Mutations in a minibinder against bacterial acylphosphatase

An arginine marked the site on bacterial acylphosphatase examined here, sitting where a glycine-rich loop ran into a helix. The binder was a helical minibinder of 66 residues. All structures and outcomes were computed predictions, and none was measured in an assay.

Target sequence: MNQCYIVSGMVQGVGFRYTIFKFVKKYYPDIKGYVKNLPDGTVEICVSGNSERINNLIEEIQRIQFYGYIEDIKEGRTFLSGHYSDFVIEY

Starting binder sequence: SELIEYFKKMVKQIVEDLMEDGDEEEAKIAYRDILHDIAQQSNSEEAEELFKFVEKELLKVFLELQ

Co-folded model of the target and the binder:
């Protein structure tokens, strides 16, 4: 499965990218891709891996604790381009 | 300001997480990510204060992970 998600809320400048990076590396090391701040103030999370694992990850992210808040998570129209051997923070 | 104190609390939480179960590579990644957030600040005096705070806090992590 290859999917991008757009996260809105108070999600930039609050350690959200690092929180997602750490969570994926710790609990979902099988999922590859990236997390990135977008110019419109949202965060893009693009992932590749097992579809059930990705769905579980996105569900858990909605309840993740950090110094901000999530308003909504939607499937994006972009897709993970290229090959990722790890999950990284992109800039 | 409230935004500065909020930022410092966030940094302290990241430091605590790194001390608990982080490694040197994760600490470098966290440092880079925090610096990127600070660089987006429009107030240069506040940005400089935050840089100094982050350097002090992350020094603790790098000394621990030696």
């Amino acid at each position: 499965m290859n999917q991008c998600y757009i996260v809105s809320g108070m999600v930039q400048g609050v350690g959200f990218r690092y929180t997602i990076f750490k969570f994926v590396k710790k609990y979902y090391p099988d999922i590859k891709g990236y997390v990135k701040n977008l110019p419109d103030g949202t965060v893009e999370i693009c992932v590749s891996g097992n579809s059930e694992r990705i769905n579980n990850l996105i569900e858990e992210i909605q309840r993740i604790q950090f110094y901000g808040y999530i308003e909504d998570i939607k499937e994006g129209r972009t897709f993970l381009s290229g090959h990722y051997s790890d999950f990284v923070i992109e800039y | 300001s409230e935004l500065i104190e909020y930022f410092k609390k966030m940094v302290k939480q990241i430091v605590e997480d790194l001390m608990e179960d982080g490694d040197e590579e994760e600490a470098k990644i966290a440092y880079r990510d925090i610096l990127h957030d600070i660089a987006q600040q429009s107030n240069s005096e506040e940005a400089e204060e935050l840089f100094k705070f982050v350097e002090k806090e992350l020094l603790k992590v790098f000394l621990e992970l030696q």

At the start, the binder's first helix lay against target Val14, Gly15, Tyr18 and Tyr67. Its second helix faced target Gly13, Arg17, Tyr18, Phe21, Lys22, Ile89 and Tyr91. Every mutation was in the binder, and each mutant was built from and compared with the template, meaning the best design up to that point.

The first mutant combined Gln13Glu in helix 1 with Arg32Gln in helix 2, where the original residues rested on target Tyr67 and Tyr91, respectively. Predicted affinity was about the same, and the template was kept. Both new side chains stayed against their tyrosines, suggesting that neither contact required a particular charge. Binder Met10 lost touch with target Gly15, and binder Glu26 lost its salt bridge to target Lys22.

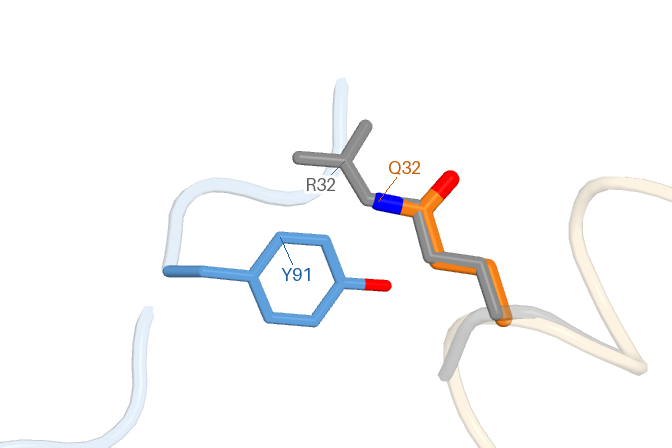
Arg32Gln is shown beside target Tyr91, with the old side chain in gray, the new one in orange and the target in blue. Each close-up shows one of several predicted models, with close polar atoms joined by dashes; a bond that most other predictions lack is treated as absent in the text.

Lys9Arg changed a helix 1 residue that lay against target Tyr67. The prediction put the mutant level with the template, which was retained. Arginine met the same ring, as might be expected of another long, positive side chain, while binder Met10 again lost contact with target Gly15.

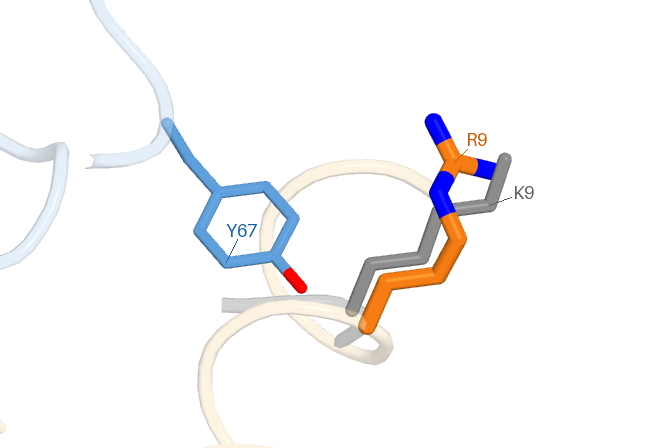
Lys9Arg is shown with target Tyr67.

Met10Asp replaced a helix 1 methionine nestled against target Val14, Gly15 and Tyr67. Predicted affinity fell, and the mutation was dropped. The mutant could not be placed reliably on the target. A short, charged side chain was probably a poor match for this largely nonpolar patch, where it would shed water without gaining a countercharge.

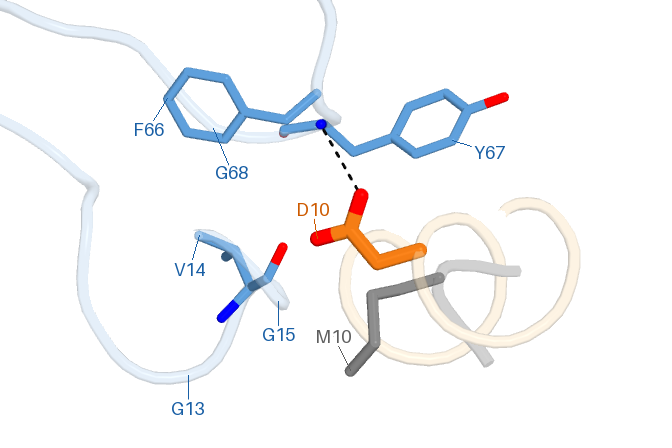
Met10Asp is shown among target Gly13, Val14, Gly15, Phe66, Tyr67 and Gly68.

Tyr6Gln and His36Ser were made together. Binder Tyr6 in helix 1 only grazed target Tyr67, whereas His36 in helix 2 hydrogen-bonded to target Arg17 and leaned on target Tyr91. The pair came out ahead in the prediction and became the template. Both new residues kept their predecessors' contacts, and binder Gln13 came away from target Tyr67. The contacts did not explain the gain, and neither mutation could be credited alone.

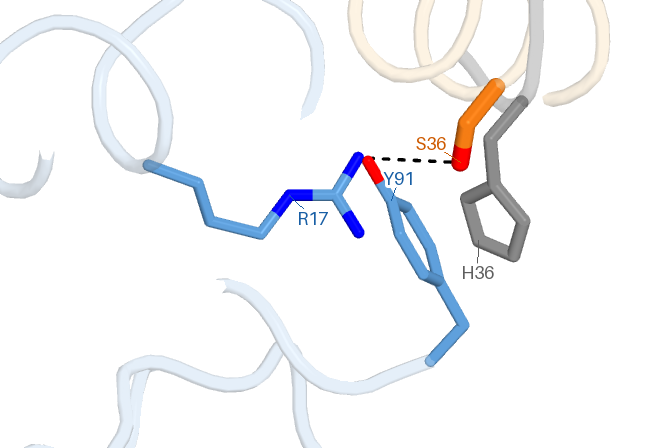
His36Ser is shown with target Arg17 and Tyr91.

Leu18Pro altered a helix 1 residue in marginal contact with target Tyr18, and the accompanying Ser36Gln altered the serine that met target Arg17 and Tyr91. Predicted affinity fell sharply, so neither was kept. No dependable binding arrangement emerged. Proline lacks the backbone hydrogen that a helix needs and may have disrupted helix 1, although the glutamine could also have contributed.

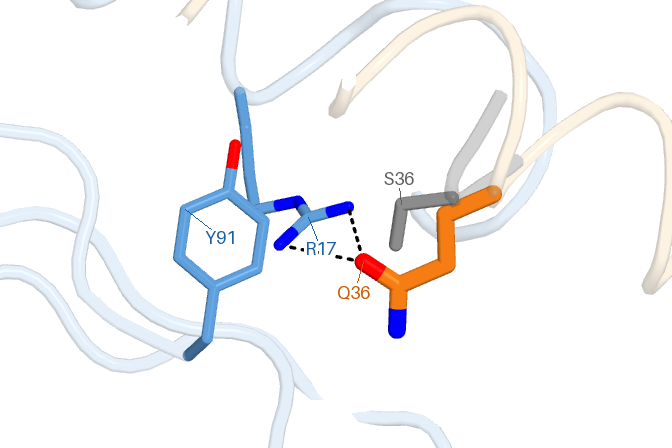
Ser36Gln is shown with target Arg17 and Tyr91.

Ile29Tyr exchanged the helix 2 isoleucine that pressed against target Phe21. This mutant came out far behind in the prediction and was discarded. Its position on the target was uncertain, but a plausible reading was that the long, rigid phenol did not fit a space suited to a compact aliphatic group.

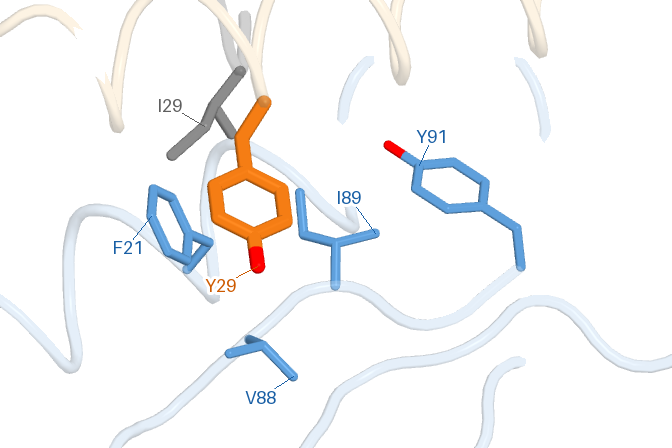
Ile29Tyr is shown with target Phe21, Val88, Ile89 and Tyr91.

Glu26Leu replaced the helix 2 glutamate that formed a salt bridge with target Lys22. Predicted affinity rose, and the mutant became the template. Leucine settled against target Tyr18, Phe21 and Lys22, while binder Asp37 lost a hydrogen bond that it had made to the backbone of target Gly15 in the preceding template. Two aromatic rings and a lysine's hydrocarbon stem offer a greasy surface, and covering it was probably worth more than the ion pair.

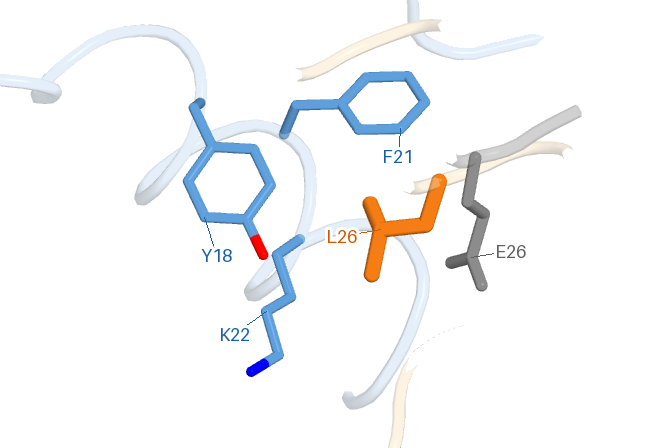
Glu26Leu is shown with target Tyr18, Phe21 and Lys22.

Glu45Lys reversed a charge in helix 3, at a residue without persistent target contact. The prediction hardly moved, and the template stood. Lysine likewise found no lasting partner, presumably because it lay too far from the interface.

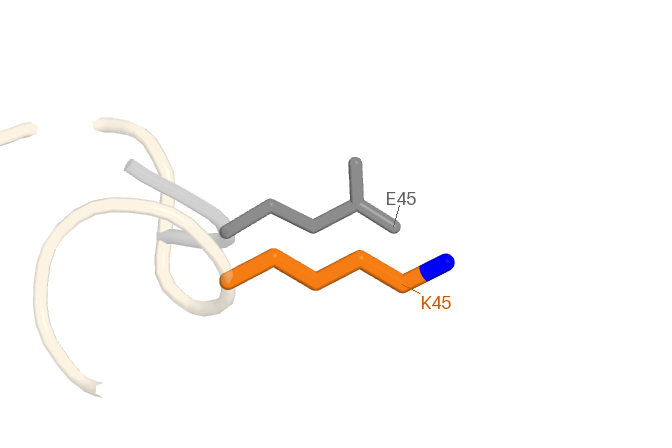
Glu45Lys is shown with no target residue near enough to draw.

Leu26Asp was paired with Arg32Tyr in helix 2. The leucine had covered target Tyr18, Phe21 and Lys22, and the arginine had lain along target Tyr91. The double mutant came out behind in the prediction and was set aside. Binder Asp26 formed salt bridges with target Lys22 and Lys25, Tyr32 only brushed target Tyr91, and binder Gln6 gained a hydrogen bond to the backbone of target Tyr67. The result fitted a preference for nonpolar contact at position 26, although reduced packing at position 32 may have shared the blame.

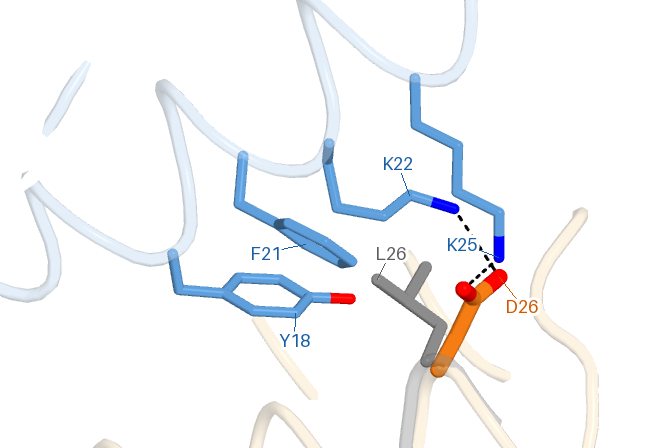
Leu26Asp is shown with target Tyr18, Phe21, Lys22 and Lys25.

Asp33Ser changed a helix 2 aspartate that touched target Arg17 and Ile89, formed a salt bridge with that arginine and made a backbone hydrogen bond to target Tyr91. Predicted affinity rose by a large margin, making this mutant the template. Serine kept only the backbone bond. Binder Asp37 regained its hydrogen bond to target Gly15, and binder Gln40 reached target Gly13. Meanwhile, binder Asp21 lost its salt bridges to target Lys22 and Lys26, and binder Leu26 left target Phe21. A small, neutral residue may have relieved crowding or repulsion between the two binder aspartates around target Arg17, letting helix 2 sit better against the glycine-rich loop.

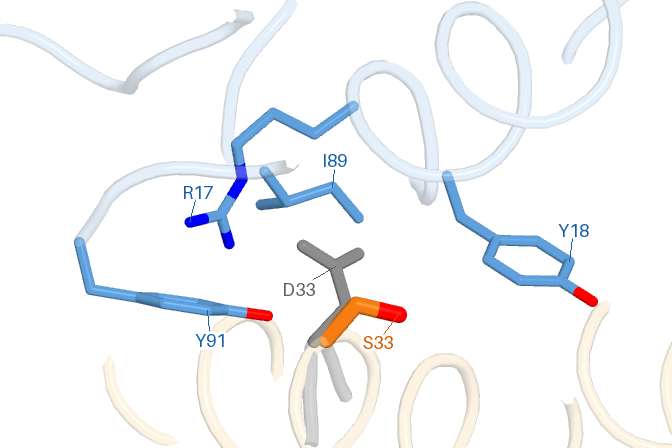
Asp33Ser is shown with target Arg17, Tyr18, Ile89 and Tyr91.

Ile29Met and Ser33Phe together replaced the isoleucine on target Phe21 and the serine whose backbone bonded to target Tyr91. A steep fall in predicted affinity followed, and the template was kept. The complex could not be modelled with confidence. Phenylalanine may have overfilled the space at position 33, but its effect could not be separated from that of the methionine.

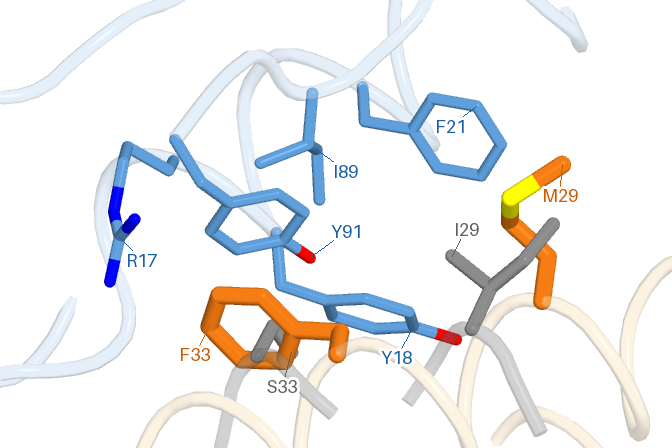
Ser33Phe and Ile29Met are shown with target Arg17, Tyr18, Phe21, Ile89 and Tyr91.

Arg32Lys swapped the arginine lying on target Tyr91 for another basic residue. Predicted affinity held steady, and the mutation was not adopted. Lysine lay on the same ring, probably supplying a similar hydrocarbon stem. Binder Gln40 traded its contact with target Gly13 for a hydrogen bond to target Gln12.

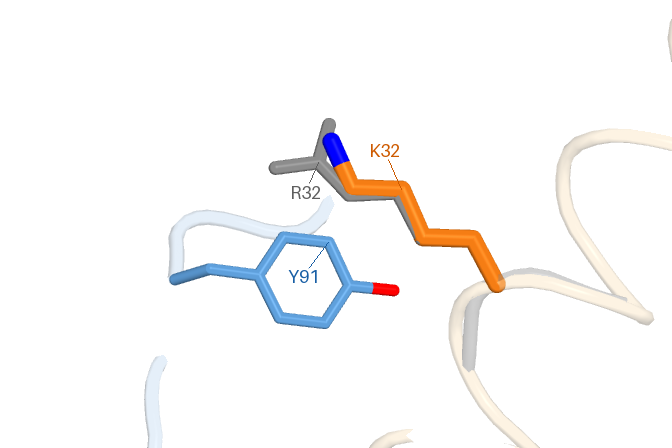
Arg32Lys is shown with target Tyr91.

Phe7Ser removed a helix 1 ring that only skimmed target Gly13. The mutant came out behind in the prediction, so phenylalanine stayed. Serine made no lasting target contact. Binder Leu26 regained target Phe21, and binder Gln40 left target Gly13 to hydrogen-bond with target Gln12 and Asn37. These shifts did not readily explain the loss, and the ring may instead have supported the binder's own fold.

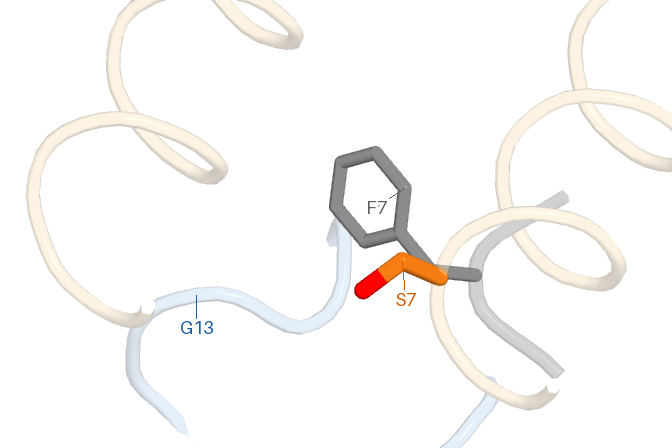
Phe7Ser is shown with target Gly13.

Gln40Glu changed the helix 2 residue resting on target Gly13, and Ser42Phe, made with it, changed a loop residue with no regular target partner. Predicted affinity rose, and both mutations entered the template. Binder Glu40 hydrogen-bonded to target Asn37, whereas Phe42 had no stable contact with the target. Binder Gln41 took up the contact with target Gly13, binder Leu26 returned to target Phe21, and binder Lys9 left target Tyr67. The new hydrogen bond may have helped, as may an effect of phenylalanine within the binder, but neither mutation was tested alone.

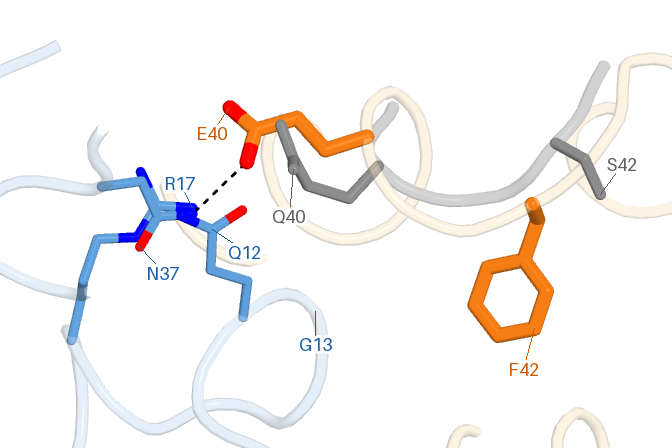
Gln40Glu and Ser42Phe are shown with target Gln12, Gly13, Arg17 and Asn37.

Asp37Gly removed a helix 2 side chain that touched target Gly13, hydrogen-bonded to the backbone of target Gly15 and formed a salt bridge with target Arg17. The prediction placed this mutant far behind, and it was discarded. No trustworthy complex was obtained. The carboxylate had probably anchored the binder between the loop backbone and the arginine, and glycine may also have loosened the helix.

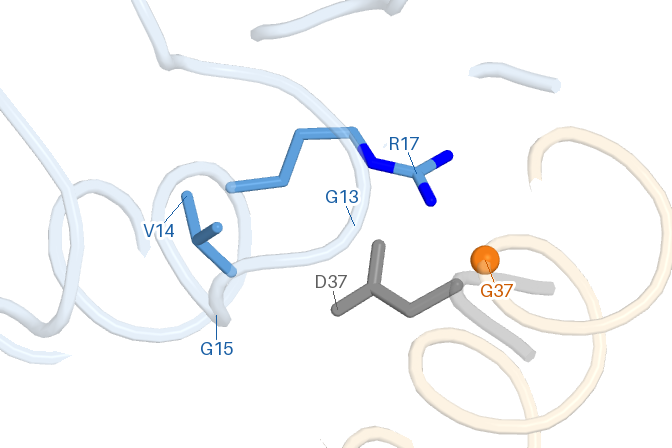
Asp37Gly is shown with target Gly13, Val14, Gly15 and Arg17.

Arg32Lys was tried again on the newer template, in which the arginine still rested on target Tyr91. Predicted affinity was essentially unchanged, and arginine was retained. Lysine preserved the contact, again suggesting that either long side chain served.

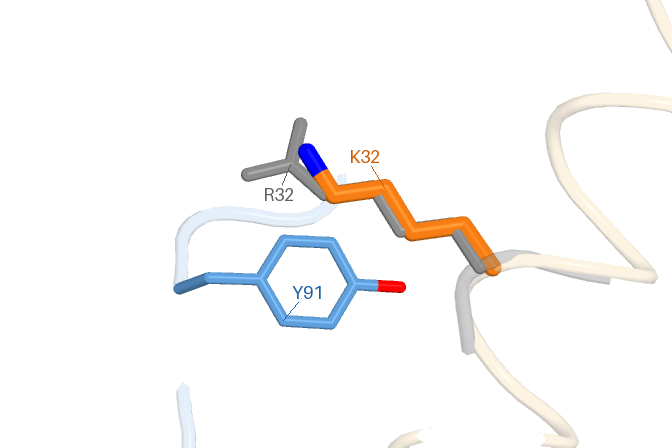
Arg32Lys is shown beside target Tyr91.

Met10Ile put a branched residue in place of the methionine spanning target Val14, Gly15 and Tyr67. Predicted affinity fell, leaving the template as it was. Isoleucine reached target Val14 and Tyr67 but missed Gly15. Binder Gln13 recovered its contact with target Tyr67, and binder Asp21 its salt bridge with target Lys22. Taken with Met10Asp, this suggested that the patch favored methionine's reach and flexibility as well as its nonpolar character.

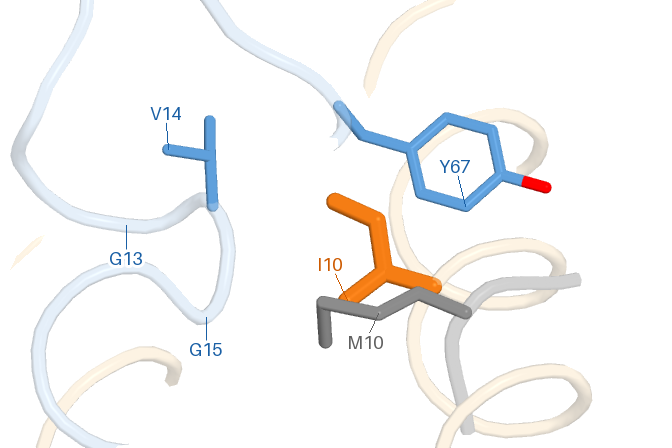
Met10Ile is shown with target Gly13, Val14, Gly15 and Tyr67.

Ile14Val shortened a helix 1 residue lying on target Tyr18, while Asp37His in the same mutant replaced the aspartate engaging target Gly13, Gly15 and Arg17. Predicted affinity fell greatly, and neither mutation was carried forward. The mutant had no well-defined placement. As with Asp37Gly, loss of the carboxylate was a likely cause, although histidine's bulk or the smaller valine may have added to it.

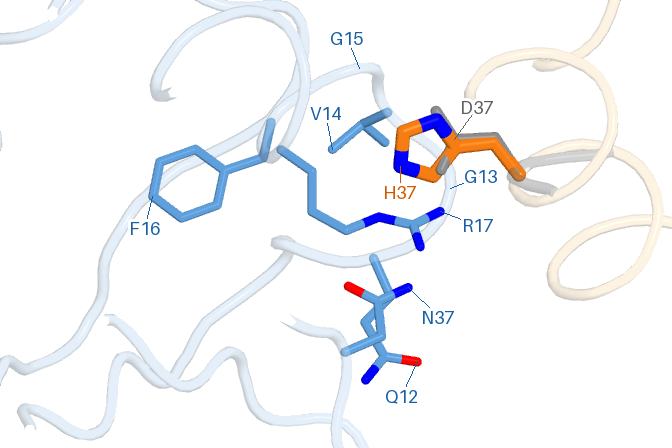
Asp37His, laid onto the earlier design's pose, is shown with target Gln12, Gly13, Val14, Gly15, Phe16, Arg17 and Asn37.

The best design overall carried Tyr6Gln, Glu26Leu, Asp33Ser, His36Ser, Gln40Glu and Ser42Phe. It came out far ahead of the starting binder in the prediction, and its interface was modelled with confidence.

Final binder sequence: SELIEQFKKMVKQIVEDLMEDGDEELAKIAYRSILSDIAEQFNSEEAEELFKFVEKELLKVFLELQ

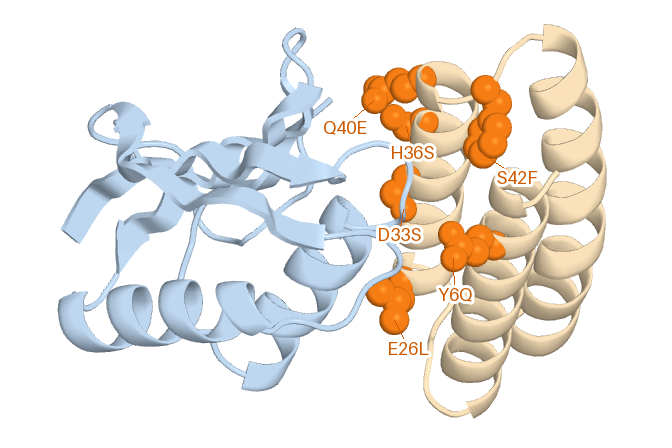
The whole final complex is shown with the target in pale blue, the binder in pale orange and the side chains that differ from the start as orange spheres.

The predictions favored a binder with a polar anchor flanked by well-fitted nonpolar side chains. The anchor was an aspartate at binder position 37, engaging target Arg17 and the backbone of target Gly15. Near it, a small, neutral serine was preferred at position 33. The favored design also had Ser36 bonded to target Arg17 and Glu40 bonded to target Asn37, though each arrived with a second mutation, and it had Gln41 against target Gln12 and Gly13. The nonpolar contacts came from a flexible Met10 on target Val14, Gly15 and Tyr67, and from aliphatic Ile14, Leu26, Ile29 and Ala30 over the patch formed by target Tyr18 and Phe21. Binder position 32 accepted arginine, lysine or glutamine against target Tyr91.

The predictions disfavored removing the carboxylate at binder position 37, placing an acid at 10, 26 or 33, or using isoleucine at 10, tyrosine at 29 or serine at 7. Proline at 18 and phenylalanine at 33 were also suspect, although both were seen only in double mutants. Salt bridges alone were a poor guide to predicted affinity, which rose when those at positions 26 and 33 were given up.